# Minibinder variants against a DUF3223 domain-containing protein

The target was a DUF3223 domain-containing protein from Alphaproteobacteria.

Target sequence: MPMGKARRISLTTRSFAKAGDATAFFTAMLNRYNIGDQVSDQDAEDLLALLERHDEYEEKAAGGILGFEVNKPPADVPQFSKKCFWVLKRNGSRIDFSIGHCLKPKPYD

Starting minibinder: QINPSSEDYDRAMEILEEMRQAVEAEDLERVRALGDKAVELASVALLYEDFRRVFLRYFRLKEAQ

This is the structural model for those sequences.
């Protein structure tokens, strides 16, 4: 049995043999969109499954999720990235989330 | 074309924990030094929510000086 660093990621929509594969998958998804783009319904299914891993999911989903978009990160963060995913809520508000935060180790990995 | 690696992510998580501890100790010089190291890692962009929280605490402490 290898003592490797591999950590399996299982989402409701798909699974990855290791966390690095999940990171690459969602980073590639993000890179396909430009600032201001709404995320496709197909990609949104995977993003919802990813978001469910977020330890603040209840806050991120509060009020109902209409969909997702790609836009600039909040202005109060250092500019580590030019774009990130945002949840679009029924009340017209938006809340950002990060791929890496959603992929932090969980007991069920 | 650079893809974040598992090692890069683990290092970013390690730095994040060290920064959190430095903020609790009010060691502002160490927080800044660790932040400078963190920006060199590709995974810091993937963990911006976590780094934002530490940076906000750092700036509040710095202004209290």
């Amino acid at each position: 049995m290898p003592m490797g660093k591999a950590r399996r990621i299982s989402l409701t929509t798909r699974s990855f043999a290791k966390a690095g594969d999940a990171t690459a998958f969602f980073t590639a998804m993000l890179n396909r969109y430009n600032i201001g783009d709404q995320v496709s319904d197909q990609d949104a299914e995977d993003l919802l499954a990813l978001l469910e891993r977020h330890d603040e999911y209840e806050e991120k989903a509060a009020g109902g999720i209409l969909g997702f978009e790609v836009n600039k990160p909040p202005a109060d963060v250092p500019q580590f990235s030019k774009k990130c995913f945002w949840v679009l809520k029924r009340n017209g508000s938006r809340i950002d989330f990060s791929i890496g935060h959603c992929l932090k180790p969980k007991p069920y990995d | 074309q650079i893809n974040p690696s598992s090692e890069d992510y683990d290092r970013a998580m390690e730095i994040l924990e060290e920064m959190r501890q430095a903020v609790e100790a009010e060691d502002l010089e160490r927080v800044r030094a660790l932040g400078d190291k963190a920006v060199e890692l590709a995974s810091v962009a993937l963990l911006y929510e976590d780094f934002r929280r530490v940076f906000l605490r750092y700036f509040r402490l710095k202004e209290a000086q």

All structures and binding outcomes were computed predictions, and none was measured.

## p.Glu49Gln and p.Phe51Leu

Under p.Glu49Gln and p.Phe51Leu, the predicted interface became far weaker than that of the starting design, which remained the incumbent. In binder helix 3, Glu49 had formed a salt bridge with target Lys60 and hydrogen bonds with His54 and Ser98, while Phe51 had rested against target Phe80. The variant could not be placed reliably, so the lost charge and the lost ring were both possible causes.

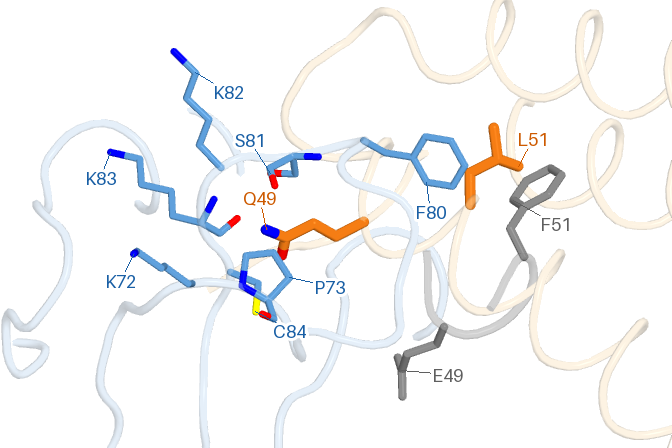
Mutations p.Glu49Gln and p.Phe51Leu laid onto the earlier pose, with old side chains gray, new ones orange and target residues, including Phe80 and Ser81, blue. Dashes in these pictures mark polar contacts in a single prediction; the text counts only contacts that most of the models share.

## p.Tyr48Ala and p.Phe55Tyr

Predicted binding, given p.Tyr48Ala and p.Phe55Tyr, rose sharply, and this design became the incumbent. Binder Ala48 gave up the tyrosine's contacts with target Cys84, Asp96 and Phe97, but its backbone and that of binder Glu49 now hydrogen-bonded to target Ser98. Binder Tyr55 reached target Val77 as well as Pro78 and Phe80. Less bulk at position 48 may have let helix 3 sit closer, although neither mutation was tested alone.

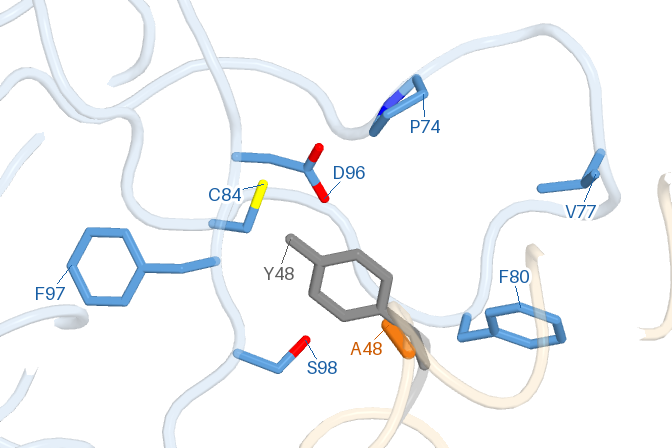
Mutation p.Tyr48Ala beside target Phe80, Cys84, Asp96, Phe97 and Ser98.

## p.Leu47Tyr and p.Arg52Pro

The predicted effect of p.Leu47Tyr and p.Arg52Pro was to weaken binding greatly. In the incumbent, Leu47 touched target Gly100 and Arg52 paired with target Asp76. No dependable bound arrangement emerged for the variant. Proline removed the positive charge and, lacking a backbone amide hydrogen, probably disturbed helix 3.

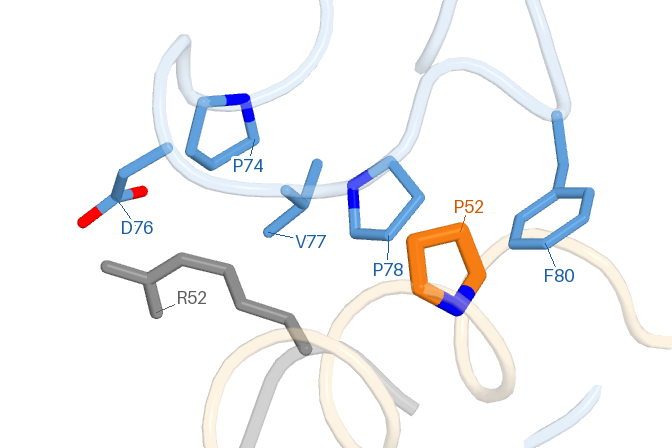
Mutation p.Arg52Pro beside target Pro74, Asp76 and Val77.

## p.Val44Arg and p.Leu56His

With p.Val44Arg and p.Leu56His, the modelled interface became much weaker. Binder Arg44 lost the valine's contact with target Phe80. Binder His56 hydrogen-bonded to target Asp76 but no longer met Val77, and binder Arg52 switched its salt bridge from target Asp76 to Asp96. The new polar contacts apparently did not repay the lost nonpolar packing.

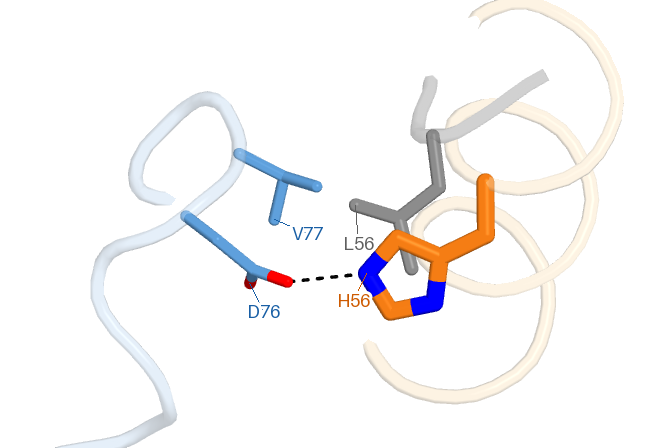
Mutation p.Leu56His beside target Asp76 and Val77.

## p.Val44Lys and p.Leu46Gln

Computed binding dropped steeply with p.Val44Lys and p.Leu46Gln. Binder Val44 had lain against target Phe80, and binder Leu46 against target Thr23 and Ile99. The variant's position on the target was uncertain, but polar side chains were plausibly poor substitutes on these largely nonpolar surfaces.

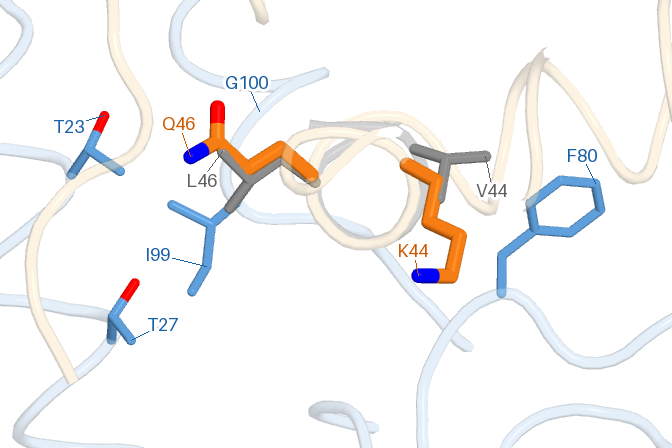
Mutations p.Leu46Gln and p.Val44Lys beside target Thr23, Phe80 and Ile99.

## p.Gln1Met and p.Leu47Phe

What p.Gln1Met and p.Leu47Phe did to predicted binding was strengthen it, and both were carried forward. Where binder Leu47 had reached only target Gly100, the broader phenylalanine ring also covered His101 and Lys104. At the binder's N-terminus, Met1 met target Thr27 and made a backbone hydrogen bond to Asn31, which the glutamine had only grazed. Either gain could have offset the contacts lost by binder Tyr9 and Met13.

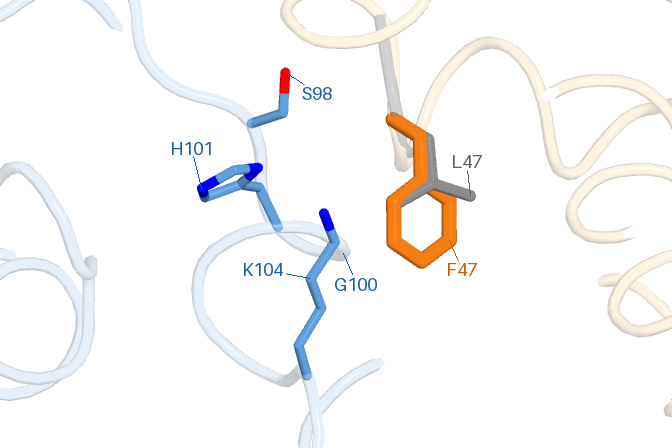
Mutation p.Leu47Phe beside target Gly100, His101 and Lys104.

## p.Phe47Leu and p.Phe59Arg

Under p.Phe47Leu and p.Phe59Arg, the predicted interface became weaker than the new incumbent's. Binder position 47 again touched only target Gly100, and backbone hydrogen bonds from binder Leu46 to target His101 and from binder Ala48 to target Ser98 disappeared. Binder Arg59 exchanged packing against target Val77 and Pro78 for a hydrogen bond to the Asp76 backbone. Either mutation could have been responsible.

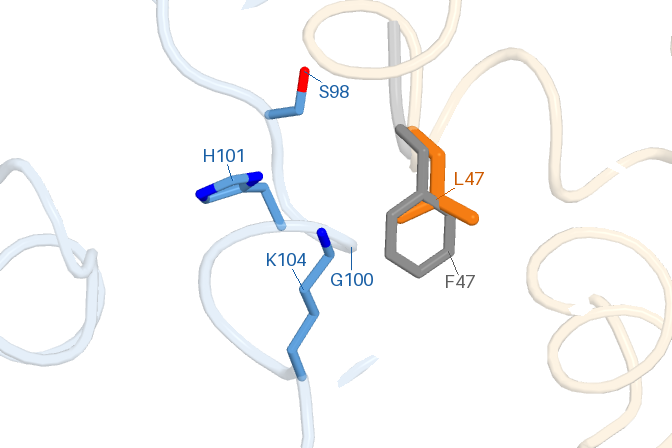
Mutation p.Phe47Leu beside target Ser98, Gly100, His101 and Lys104.

## p.Asp50Asn and p.Arg53Pro

Expected binding, given p.Asp50Asn and p.Arg53Pro, fell far below the incumbent's. Binder Asp50 had formed a salt bridge with target Lys104, and binder Arg53 another with target Glu56. The complex could not be modelled with confidence. Removing both charges and placing proline within helix 3 were each likely liabilities.

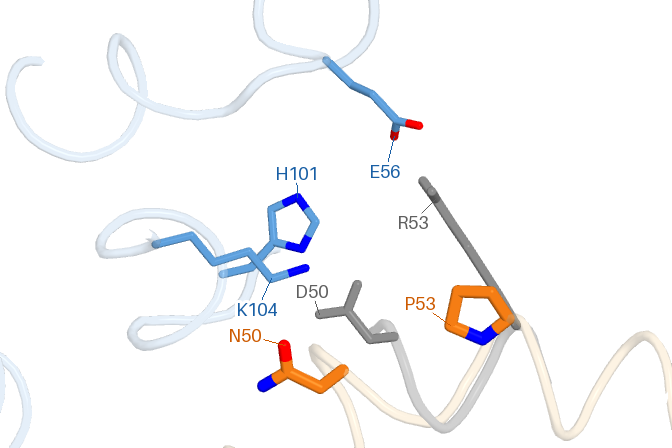
Mutations p.Asp50Asn and p.Arg53Pro laid onto the earlier pose, beside target Glu56, His101 and Lys104.

## p.Arg20Asp and p.Leu46Tyr

The computed effect of p.Arg20Asp and p.Leu46Tyr was to weaken binding severely. Asp20, in binder helix 1, removed a positive charge near target Lys104 but found no steady partner. Binder Tyr46 kept the leucine's contacts and added a hydrogen bond to target Thr27. However, binder Phe47 lost target His101 and binder Ala48 lost target Phe80, suggesting that the larger ring displaced its neighbors.

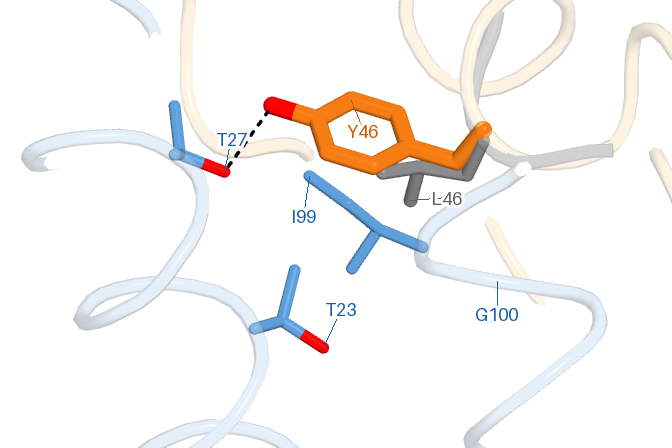
Mutation p.Leu46Tyr beside target Thr23, Thr27 and Ile99.

## p.Gly35Val and p.Phe47Leu

With p.Gly35Val and p.Phe47Leu, the modelled interface became weaker. Val35, in binder helix 2, gained a contact with target Pro78, but binder Leu47 fell short of target His101 and Lys104. The binder shifted, and its Leu46 and Ala48 lost the same backbone hydrogen bonds as in the previous p.Phe47Leu design, hinting that the ring helped seat this segment.

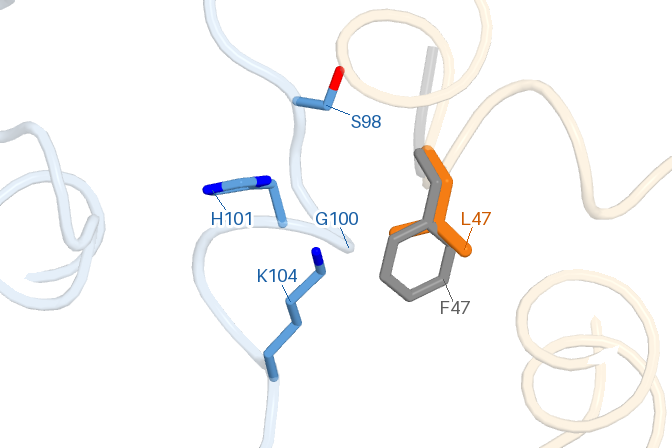
Mutation p.Phe47Leu with target Gly100, His101 and Lys104.

## p.Met1Ser and p.Tyr55Leu

Predicted binding dropped sharply with p.Met1Ser and p.Tyr55Leu. Binder Ser1 lost target Thr27 and only brushed Asn31. Binder Leu55 retained target Val77 and Phe80 but not Pro78. Aromatic rings pack well against proline, so that loss may have mattered, though it could not be separated from the N-terminal change.

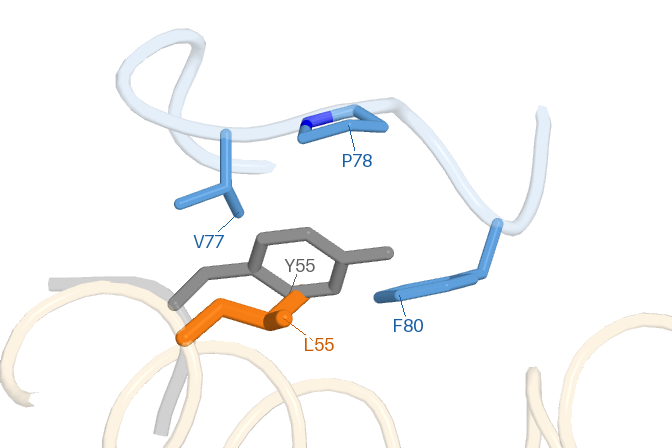
Mutation p.Tyr55Leu beside target Val77, Pro78 and Phe80.

## p.Glu49Asp and p.Arg53Glu

What p.Glu49Asp and p.Arg53Glu did to computed binding was weaken it greatly. The variant had no reliable placement, leaving only the old contacts as a guide. Binder Asp49 kept its charge but may have been too short to reach target His54 and Lys60. Binder Glu53 put an acid where arginine had paired with target Glu56, inviting repulsion.

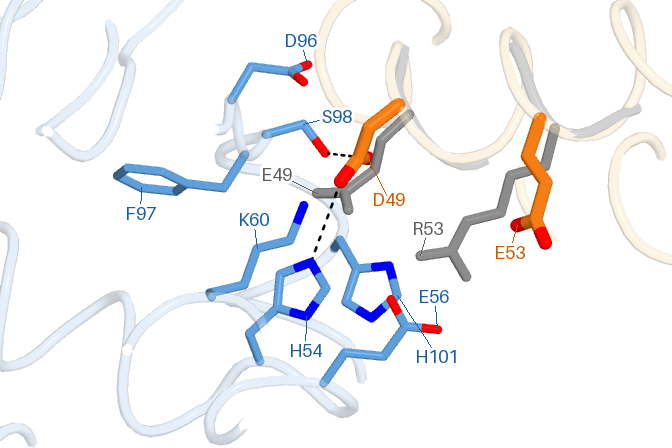
Mutations p.Glu49Asp and p.Arg53Glu beside target His54, Glu56 and Lys60.

## p.Glu49Thr and p.Phe59Trp

Under p.Glu49Thr and p.Phe59Trp, the predicted interface became far weaker. As with the other designs lacking binder Glu49, the bound arrangement was uncertain. Short, neutral threonine seemed unlikely to replace the salt bridge to target Lys60. How binder Trp59 would fit against target Val77 and Pro78 remained unknown.

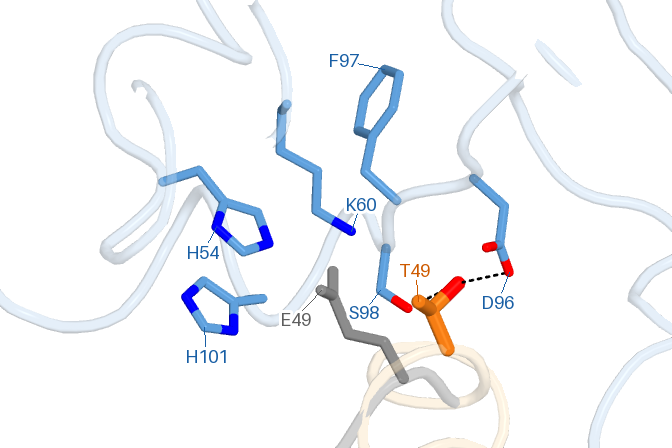
Mutation p.Glu49Thr beside target His54, Lys60 and Ser98.

## p.Leu46Asp and p.Arg53Glu

Modelled binding, given p.Leu46Asp and p.Arg53Glu, fell steeply. Binder Asp46 preserved the backbone hydrogen bonds to target Gly100 and His101 but lost the packing against Thr23 and Ile99. Binder Glu53 lost the salt bridge to target Glu56. Acids appeared ill suited to both sites, one largely nonpolar and the other facing a carboxylate.

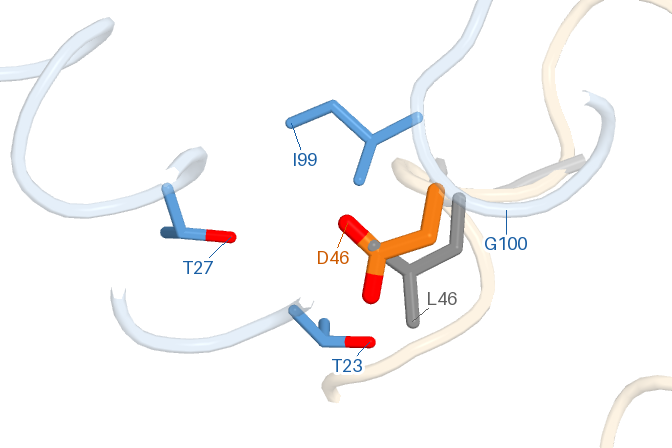
Mutation p.Leu46Asp beside target Thr23, Ile99 and Gly100.

## p.Ala48Glu and p.Leu56Arg

The predicted effect of p.Ala48Glu and p.Leu56Arg was to weaken binding severely. Binder Glu48 added hydrogen bonds to target Ser81 and the Phe80 backbone, perhaps at the cost of partly burying a charge. Binder Arg56 paired with target Asp76, but binder Arg52 left that partner for target Asp96, and the leucine's contact with target Val77 vanished.

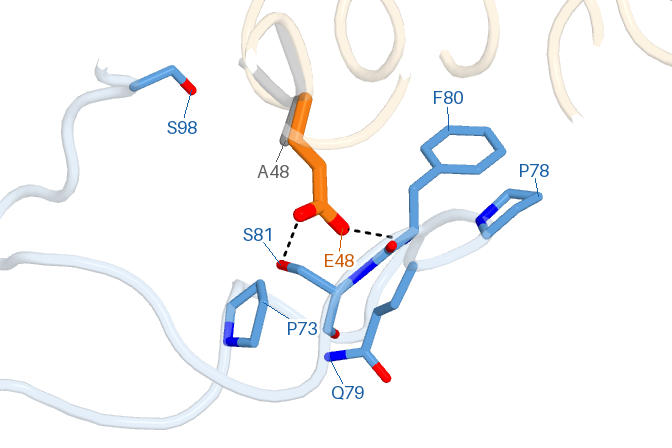
Mutation p.Ala48Glu beside target Pro73, Phe80 and Ser81.

## p.Gly35Val and p.Phe59Arg

With p.Gly35Val and p.Phe59Arg, the computed interface became stronger, and this design became the incumbent. Binder Val35 nestled against target Pro78 and Phe80, where glycine had made no steady contact, and binder Ala45 gained a backbone hydrogen bond with target Phe80. Binder Arg59 again traded ring packing for a hydrogen bond to the target Asp76 backbone. Each mutation had fared worse alongside p.Phe47Leu, which pointed to the loss of binder Phe47 as the earlier problem.

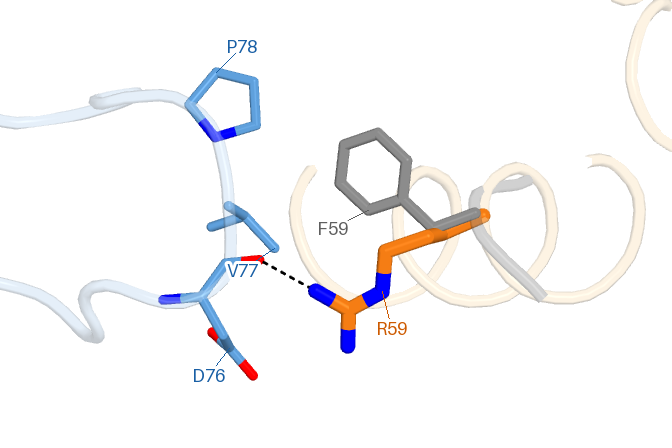
Mutation p.Phe59Arg beside target Asp76, Val77 and Pro78.

## p.Ala48Leu and p.Tyr55Phe

Predicted binding, given p.Ala48Leu and p.Tyr55Phe, dropped far below the new incumbent's. Binder Leu48 added contacts with target Pro73, Ser81 and Cys84, but binder Ala45 lost its backbone bond to target Phe80, possibly through crowding. Binder Phe55 kept target Pro78 but lost Val77 and Phe80. This mirrored the earlier gain from Ala48 with Tyr55, again without separating the two positions.

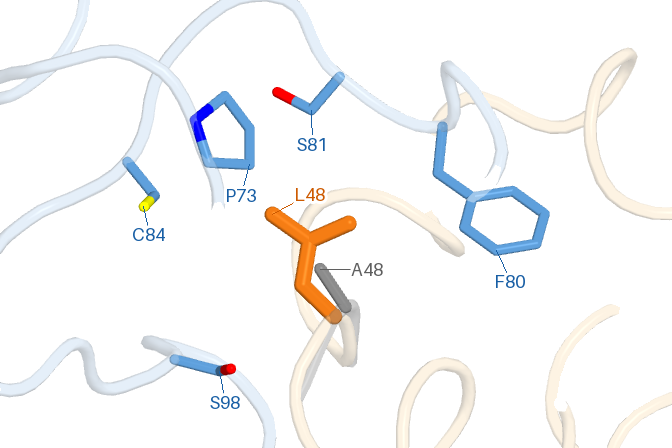
Mutation p.Ala48Leu beside target Pro73, Phe80, Ser81 and Cys84.

## Final design and target preferences

The best design carried p.Gln1Met, p.Gly35Val, p.Leu47Phe, p.Tyr48Ala, p.Phe55Tyr and p.Phe59Arg, and was predicted to bind far better than the start.

Final sequence: MINPSSEDYDRAMEILEEMRQAVEAEDLERVRALVDKAVELASVALFAEDFRRVYLRYRRLKEAQ

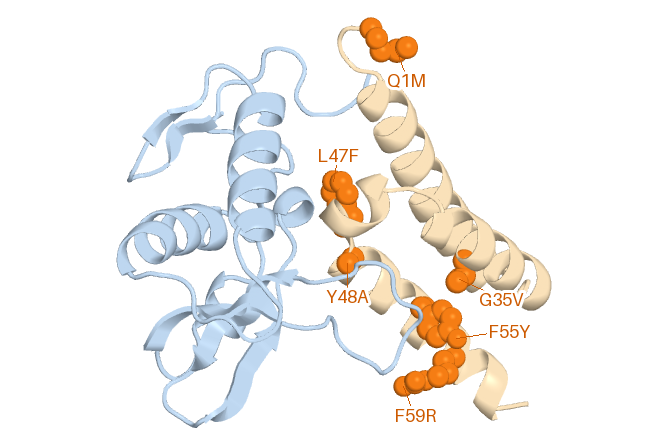
The whole final complex, with the target pale blue, the binder pale orange and side chains differing from the start as orange spheres.

The predictions favored an interface carried by binder helix 3, although the paired mutations left each single-position preference an inference. The preferred core had an aliphatic Leu46 against target Thr23 and Ile99, an aromatic Phe47 over target Gly100, His101 and Lys104, and a small Ala48 whose backbone reached target Ser98. The target loop bearing Val77, Pro78 and Phe80 was best covered by nonpolar and aromatic side chains, namely binder Val35 and Val39 from helix 2, with Val44, Phe51, Tyr55 and Leu56.

The favored designs also kept complementary charges, with binder Glu49, Asp50, Arg52 and Arg53 facing target Lys60, Lys104, Asp76 and Glu56, respectively. The predictions disfavored designs that removed or reversed these charges, shortened binder Glu49 or put proline in helix 3. They likewise disfavored polar or charged replacements at binder positions 44, 46 and 56, and larger side chains at 48, even where these added contacts.